Interviewer: The target is a winged helix-turn-helix domain-containing protein from unclassified Nocardioides.

Target sequence: MIEVQDVRLDPDGRRAWRGEEEITFSRKEFDLVHALIARAGDIVTREELMRDVWHASFWTSSKTIDVHLGWVRRKLGDDSRRPHLISTIRGKGLRFETR

Starting nanobody, numbered sequentially: QVQLQESGGGLVQPGGSLRLSCAASGSTSGINMMGWYRQAPGKQRELVAAIAGGTDIYYADSVKGRFTISRDNAKNTVYLQMNSLKPEDTAVYYCTAEDDDTNPDYWGQGTQVTVSS

In silico complex, binder last:
Amino acid sequence: MIEVQDVRLDPDGRRAWRGEEEITFSRKEFDLVHALIARAGDIVTREELMRDVWHASFWTSSKTIDVHLGWVRRKLGDDSRRPHLISTIRGKGLRFETR
Amino acid sequence: QVQLQESGGGLVQPGGSLRLSCAASGSTSGINMMGWYRQAPGKQRELVAAIAGGTDIYYADSVKGRFTISRDNAKNTVYLQMNSLKPEDTAVYYCTAEDDDTNPDYWGQGTQVTVSS
Repeated sequence: MIEVQDVRLDPDGRRAWRGEEEITFSRKEFDLVHALIARAGDIVTREELMRDVWHASFWTSSKTIDVHLGWVRRKLGDDSRRPHLISTIRGKGLRFETR
Repeated sequence: QVQLQESGGGLVQPGGSLRLSCAASGSTSGINMMGWYRQAPGKQRELVAAIAGGTDIYYADSVKGRFTISRDNAKNTVYLQMNSLKPEDTAVYYCTAEDDDTNPDYWGQGTQVTVSS
């Protein structure tokens, strides 16, 4: 069980919660959140996410990350313009915030 | 396993239209997203359009207003209606599907779209 802020993730059971509410993620959405929350406070690069979540080669555009992040933010109730859970770090990657 | 089969590519004049289809067969119950990438010579594959859950739709800025993605869940088939085609739309178009059970994602073999006078 990984818990950061009021988000809890069970990697073995593939279950997630925001506060008391269980959140249903697709496989990619879960794997994206898992990759970020396991390294909360650190930047996870887009290259790492394409490799580790999408198992994709370098020649595939990373835009799918942004598409899935938008869906994740909606399910978590995170504001894409002023996110409190997952930040986009321009030119670097994504970060699950610890505060 | 899932197999994806594209159809509908071809040669068309600028301003013309094509409709691409991608049928999924096999163990399709776990598919949660289908979409289209394209790859022009010397470029990365780019995501053109994607549809998940029937209402979660993405379009690349370069195709908004011209392309429409739709899905027939009963047939496990996704469509890409491509209108007002331009020479820069020339590419191999690949169907892709994301599945709850499998990594990596599924890919079709690709269908060539050529927009030329």

All structures and binding effects here are inferred by computation rather than observed.

In the binder's CDR3, Asp99 only grazes the target's Arg27. What would you expect from Asp99 to Thr?

Designer: Expect roughly unchanged binding. Thr99 is just as peripheral, and a hydrogen bond to Arg27 passes from the binder's Asp100 to the backbone of its Asp101. The charge at 99 seems dispensable. The starting design remains the running best.

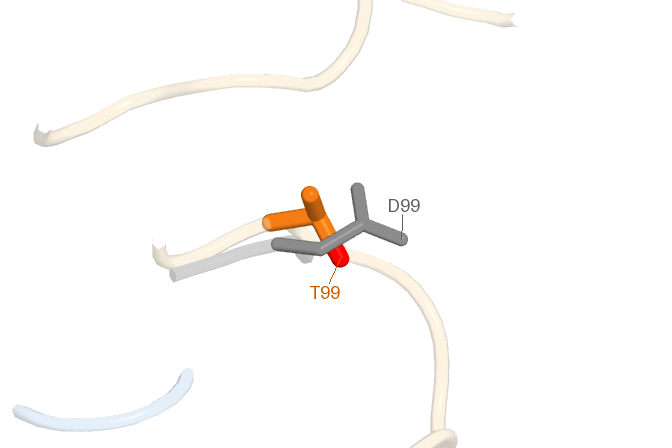
Asp99 to Thr, with no target residue near enough to draw; close-ups show old side chains in gray, new ones in orange and target residues in blue. Each close-up shows one of several predicted models, with close polar atoms joined by dashes; the discussion ignores those that don't recur across predictions.

Interviewer: Asp105, also in CDR3, forms a salt bridge with the target's Lys28. What does Asp105 to Ser do to binding?

Designer: It weakens predicted binding, and the candidate has no reliable pose. Serine is short and neutral, so losing the charge pair is the likely cause. Asp105 stays.

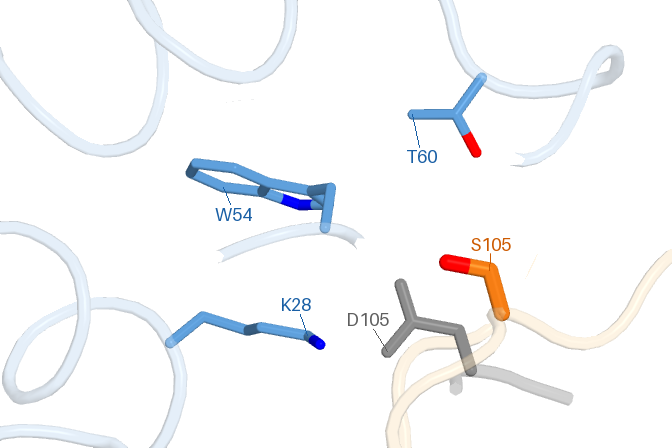
Asp105 to Ser, with target Lys28, Trp54 and Thr60.

Interviewer: Asp56 in CDR2 rests against the target's Trp71 and pairs with its Arg74. How's binding affected by Asp56 to Trp?

Designer: Negatively, in the prediction, so it is dropped. Trp56 lies against the target's Val67 instead, and the pose shifts. Some new contacts form, but the binder's Met33 leaves Trp71, and framework hydrogen bonds to the target's Phe58 and Trp59 disappear. A bulky ring apparently cannot replace the salt bridge.

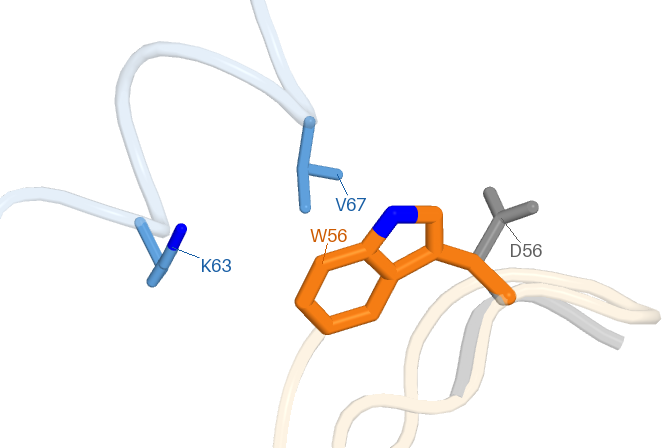
Asp56 to Trp, with the old binder laid onto the new pose near target Lys63 and Val67.

Interviewer: Glu98 in CDR3 lies against the target's Lys28 and hydrogen-bonds to its Trp54 and His68. What does Glu98 to Arg, together with Asp56 to Phe, do to affinity?

Designer: It sharply reduces predicted affinity, leaving no dependable pose, and neither mutation is kept. Arginine would put positive charge beside Lys28, while phenylalanine cannot form the salt bridge to Arg74. Either or both could be responsible.

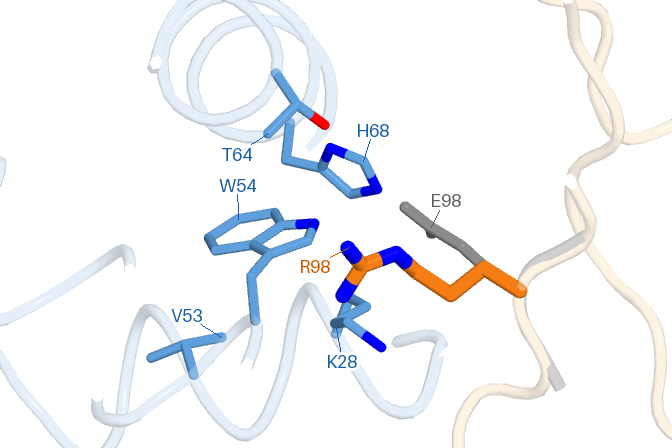
Glu98 to Arg, laid onto the earlier pose near target Lys28, Trp54 and His68.

Interviewer: Ala52 in CDR2 touches the target's Trp71, and Asp99 still skims Arg27. Is Ala52 to Val with Asp99 to Tyr an improvement or a regression over the running best?

Designer: A large predicted regression, with no credible pose, so both are discarded. Branched valine might crowd Trp71, or tyrosine might disturb CDR3, but the contacts don't settle it.

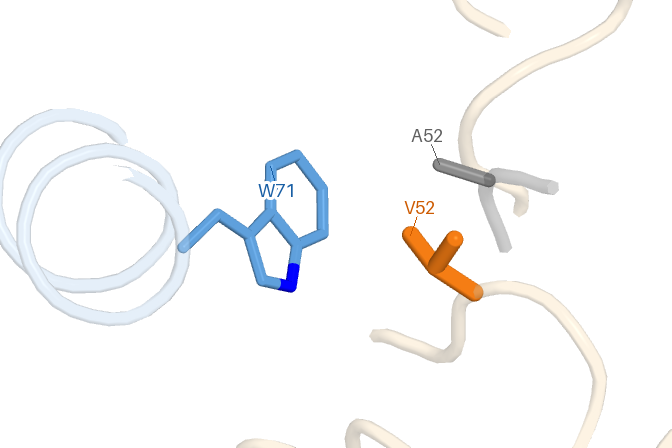
Ala52 to Val, with target Trp71.

Interviewer: How would Ala52 to Gln, at that same spot against Trp71, change the interaction?

Designer: It would strengthen it, according to the prediction. Gln52 keeps the Trp71 contact and adds a hydrogen bond to the target's Glu29. A larger residue can therefore fit, and this flexible one probably helps by reaching a polar partner that alanine cannot. This becomes the running best.

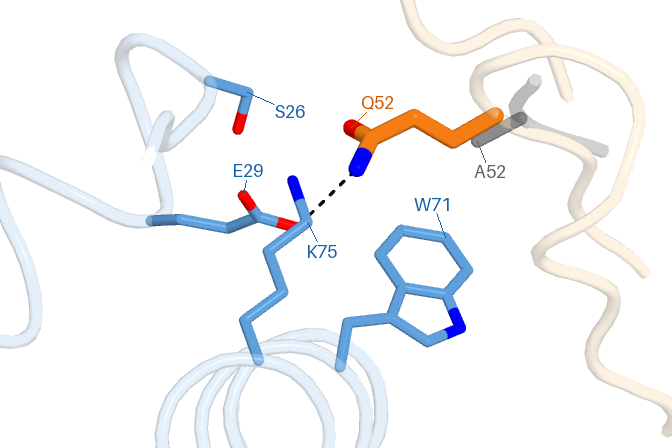
Ala52 to Gln, with target Ser26, Glu29, Trp71 and Lys75.

Interviewer: The binder's Ala50, in CDR2, also touches Trp71. What would you expect from Ala50 to Leu, plus Glu98 to Lys at the site by Lys28, Trp54 and His68?

Designer: Expect much weaker binding. No convincing pose emerges, and both are set aside. Lysine cannot accept hydrogen bonds as glutamate does and may repel Lys28, though leucine could also be too large for its space.

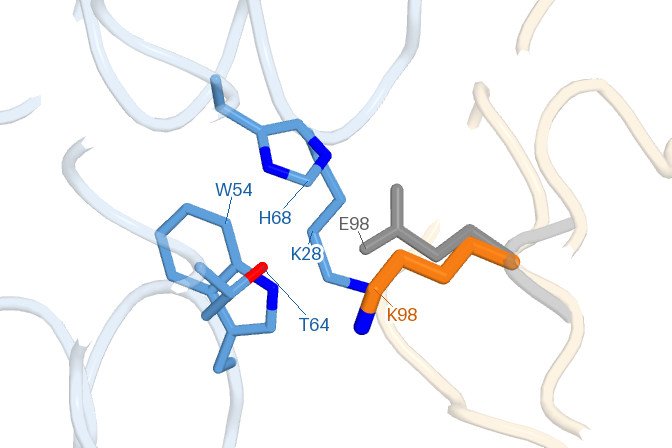
Glu98 to Lys, laid onto the earlier pose near target Lys28, Trp54 and His68.

Interviewer: Asp100 in CDR3 hydrogen-bonds to the backbone of the target's Arg27. What does Asp100 to Tyr, combined with Glu98 to Asp, do to binding?

Designer: It greatly weakens predicted binding, with no trustworthy pose, so neither stays. Asp98 keeps the charge but may be too short to reach Trp54 and His68. Tyrosine's bulk at 100 is an equally open explanation.

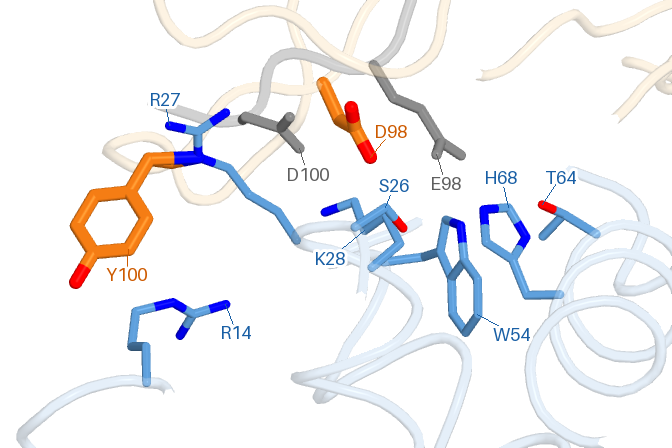
Glu98 to Asp and Asp100 to Tyr, with target Arg27, Lys28, Trp54 and His68.

Interviewer: In the running best, Asn103 of CDR3 only brushes the target's Arg27, Lys28 and His55. How's binding affected by Asn103 to Val?

Designer: It isn't, really, as modelled. Val103 settles against His55, but a small nonpolar contact seems to add little beside these basic residues. Asn103 is retained.

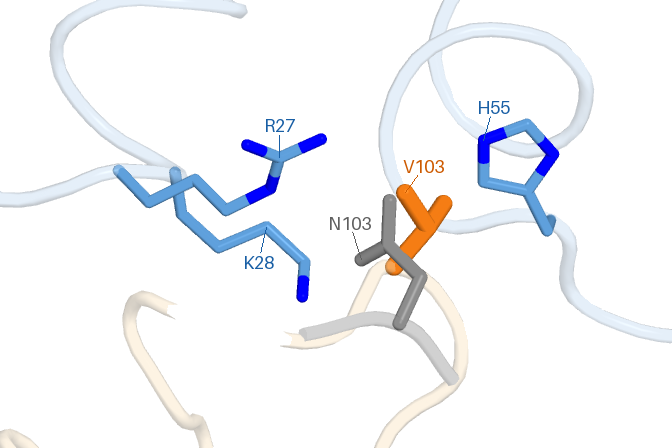
Asn103 to Val, with target Arg27, Lys28 and His55.

Interviewer: Tyr58 in CDR2 lies against the target's Lys63 and Val67, and Asp100 still holds the Arg27 backbone. What does Tyr58 to Trp with Asp100 to Glu do to affinity?

Designer: It raises predicted affinity, and both mutations enter the running best. Trp58 covers the same residues with a broader ring. Glu100 keeps the backbone bond while nestling against the target's Ser26 and Arg27, and the binder's Asn103 gains a hydrogen bond to His55. Closer packing at either site could explain the gain.

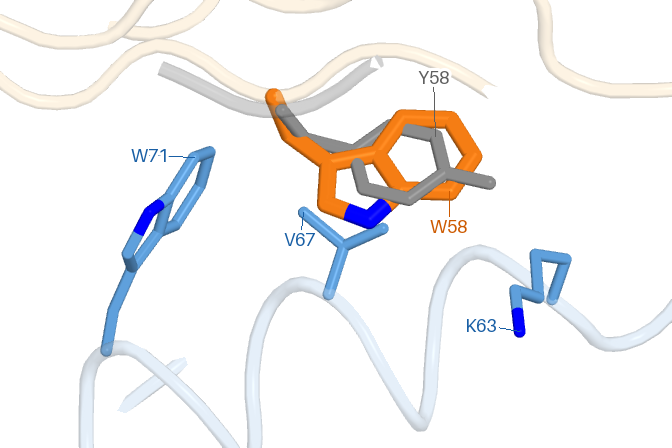
Tyr58 to Trp, with target Lys63, Val67 and Trp71.

Interviewer: Thr102 in CDR3 hardly meets the target's Arg27. Is Thr102 to Arg an improvement or a regression?

Designer: Neither; it is predicted to perform on par and isn't adopted. Arg102 stays on the fringe, which probably explains why its charge is tolerated. The backbone bond from the binder's Asp101 to Arg27 goes, at no evident cost.

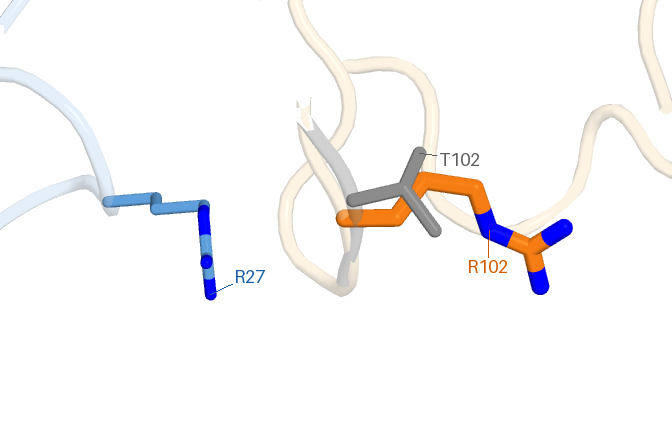
Thr102 to Arg, with target Arg27.

Interviewer: How would Asp105 to Leu, at the salt bridge with the target's Lys28, change the interaction?

Designer: It would weaken it severely, in the model. Leu105 merely grazes the target's Thr60, and the pose moves. The binder's Asp101 gains a salt bridge to Arg27, but its Tyr37 and Gln44 lose their hold on the target loop from Phe58 to Thr60. Together with the serine result, this suggests that the charge at 105 helps anchor the pose. Asp105 stays.

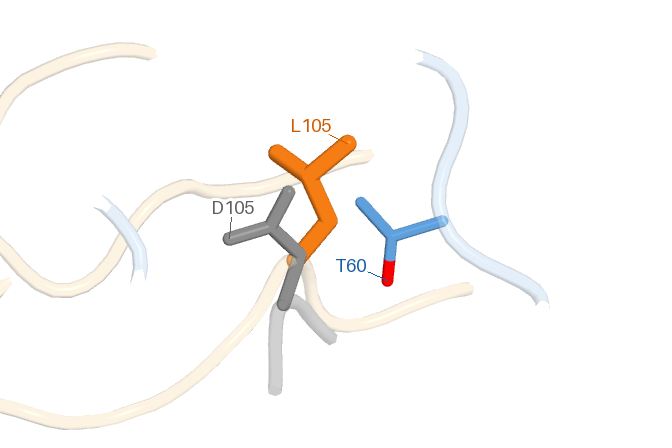
Asp105 to Leu, with the old binder laid onto the new pose near target Thr60.

Interviewer: Met33 in CDR1 touches the target's Trp71, while Asn103 now hydrogen-bonds to its Lys28 and His55. What would you expect from Met33 to Phe with Asn103 to Asp?

Designer: Expect stronger binding, probably. Phe33 contacts both His68 and Trp71 on the target, setting a ring among rings. Asp103 keeps the His55 bond and forms salt bridges with Arg27 and Lys28, although it sits near the target's like-charged Asp31. Both mutations look chemically suitable, but their shares can't be separated. This is the new running best.

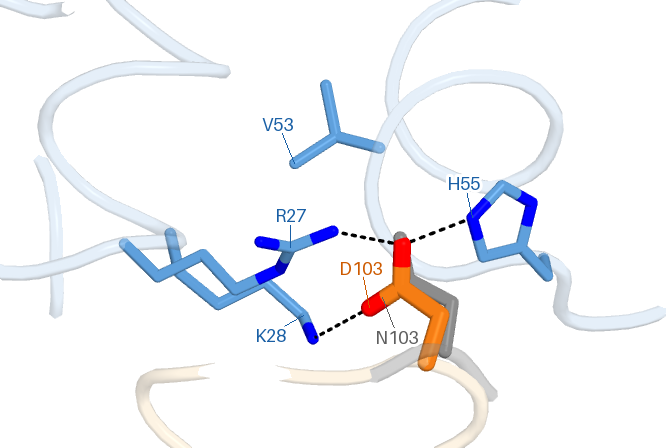
Asn103 to Asp, with target Arg27, Lys28 and His55.

Interviewer: Asp56 still meets Trp71 and Arg74, and Glu100 touches Ser26 and bonds to the Arg27 backbone. What does Asp56 to Ser with Glu100 to Met do to binding?

Designer: It weakens predicted binding a great deal, and both are rejected. Ser56 keeps Trp71 but loses the salt bridge. Met100 still touches Ser26 and bonds to Arg27 through its own backbone, while the binder's Asp103 loses His55. The missing Arg74 pairing fits the other results at 56, but the charge at 100 may matter too.

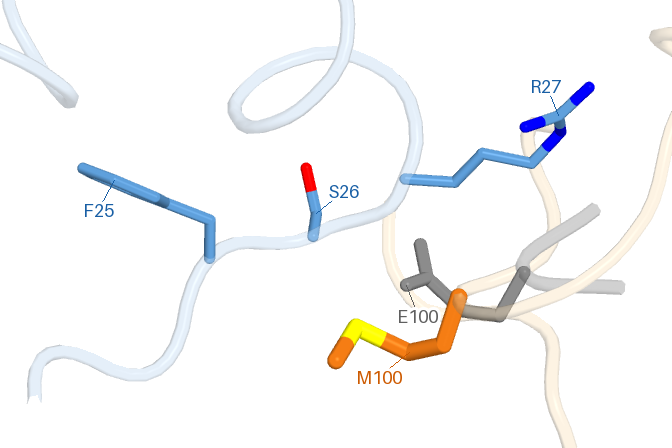
Glu100 to Met, with target Phe25, Ser26 and Arg27.

Interviewer: The binder's Glu98 and Asp105 both engage the target's Lys28, with Glu98 also bonding to Trp54 and His68. How's binding affected by Glu98 to Ser with Asp105 to Lys?

Designer: Very negatively, by prediction, with no well-defined pose. Lys28 would lose these acidic partners and face another lysine, which plausibly undoes the site. Neither mutation is carried forward.

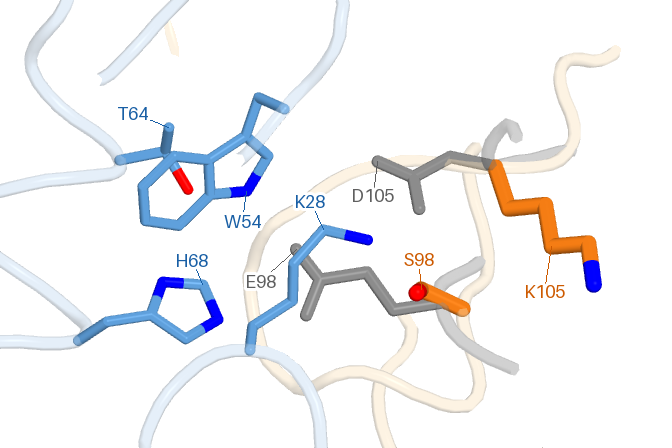
Glu98 to Ser and Asp105 to Lys, laid onto the earlier pose near target Lys28, Trp54 and His68.

Interviewer: Asn32 in CDR1 just skims the target's Ser26, as Thr102 does its Arg27. What does Asn32 to Lys with Thr102 to Ser do to affinity?

Designer: It leaves predicted affinity about where it was, so the running best stands. Lys32 finds no lasting partner, Ser102 remains marginal, and the binder's Asp101 again loses its backbone bond to Arg27. Both positions seem to lie outside the core of the interface.

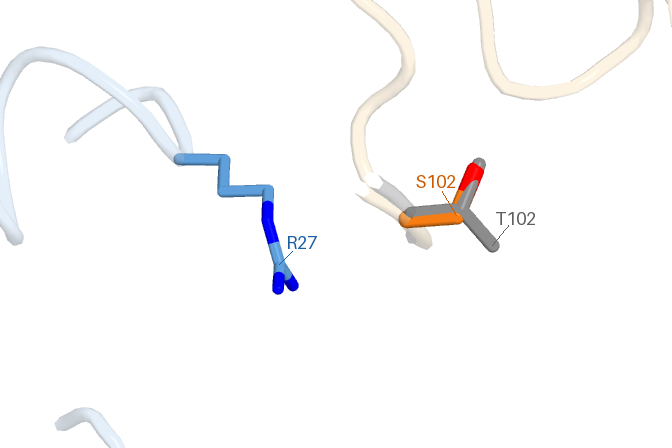
Thr102 to Ser, with target Arg27.

Interviewer: Which design is best overall?

Designer: The one carrying Met33 to Phe, Ala52 to Gln, Tyr58 to Trp, Asp100 to Glu and Asn103 to Asp. It is predicted to bind far better than the start, with a confidently modelled interface.

Final sequence: QVQLQESGGGLVQPGGSLRLSCAASGSTSGINFMGWYRQAPGKQRELVAAIQGGTDIWYADSVKGRFTISRDNAKNTVYLQMNSLKPEDTAVYYCTAEDEDTDPDYWGQGTQVTVSS

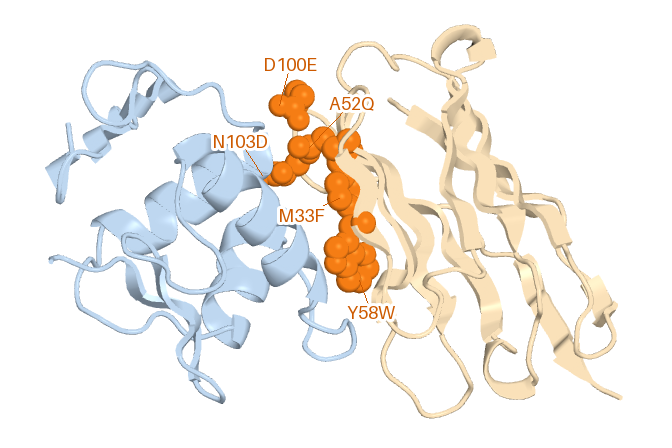
The final complex, with the target pale blue, the binder pale orange and side chains that differ from the start as orange spheres.

Interviewer: What does this target want from a binder?

Designer: The predictions favor an acidic CDR3 facing the target's Arg27 and Lys28: Asp103 and Asp105 for salt bridges, Glu100 by the Arg27 backbone, and Glu98 reaching Trp54 and His68. Along the target helix from Lys63 to Arg74, they favor aromatic binder residues at 33 and 58 and Asp56 paired with Arg74, with Gln52 bridging Trp71 and Glu29. The framework's Tyr37, Gln44 and Arg45 hold the target loop from Phe58 to Ser61, and Leu47 rests on the target's Thr64 and Val67, though none of these was varied.

Binder positions 32, 99 and 102 accept some substitutions without predicted benefit. The predictions argue against removing the acid at 105 or 56, and against replacing Glu98, especially with a positive residue, although that position only ever changed alongside another.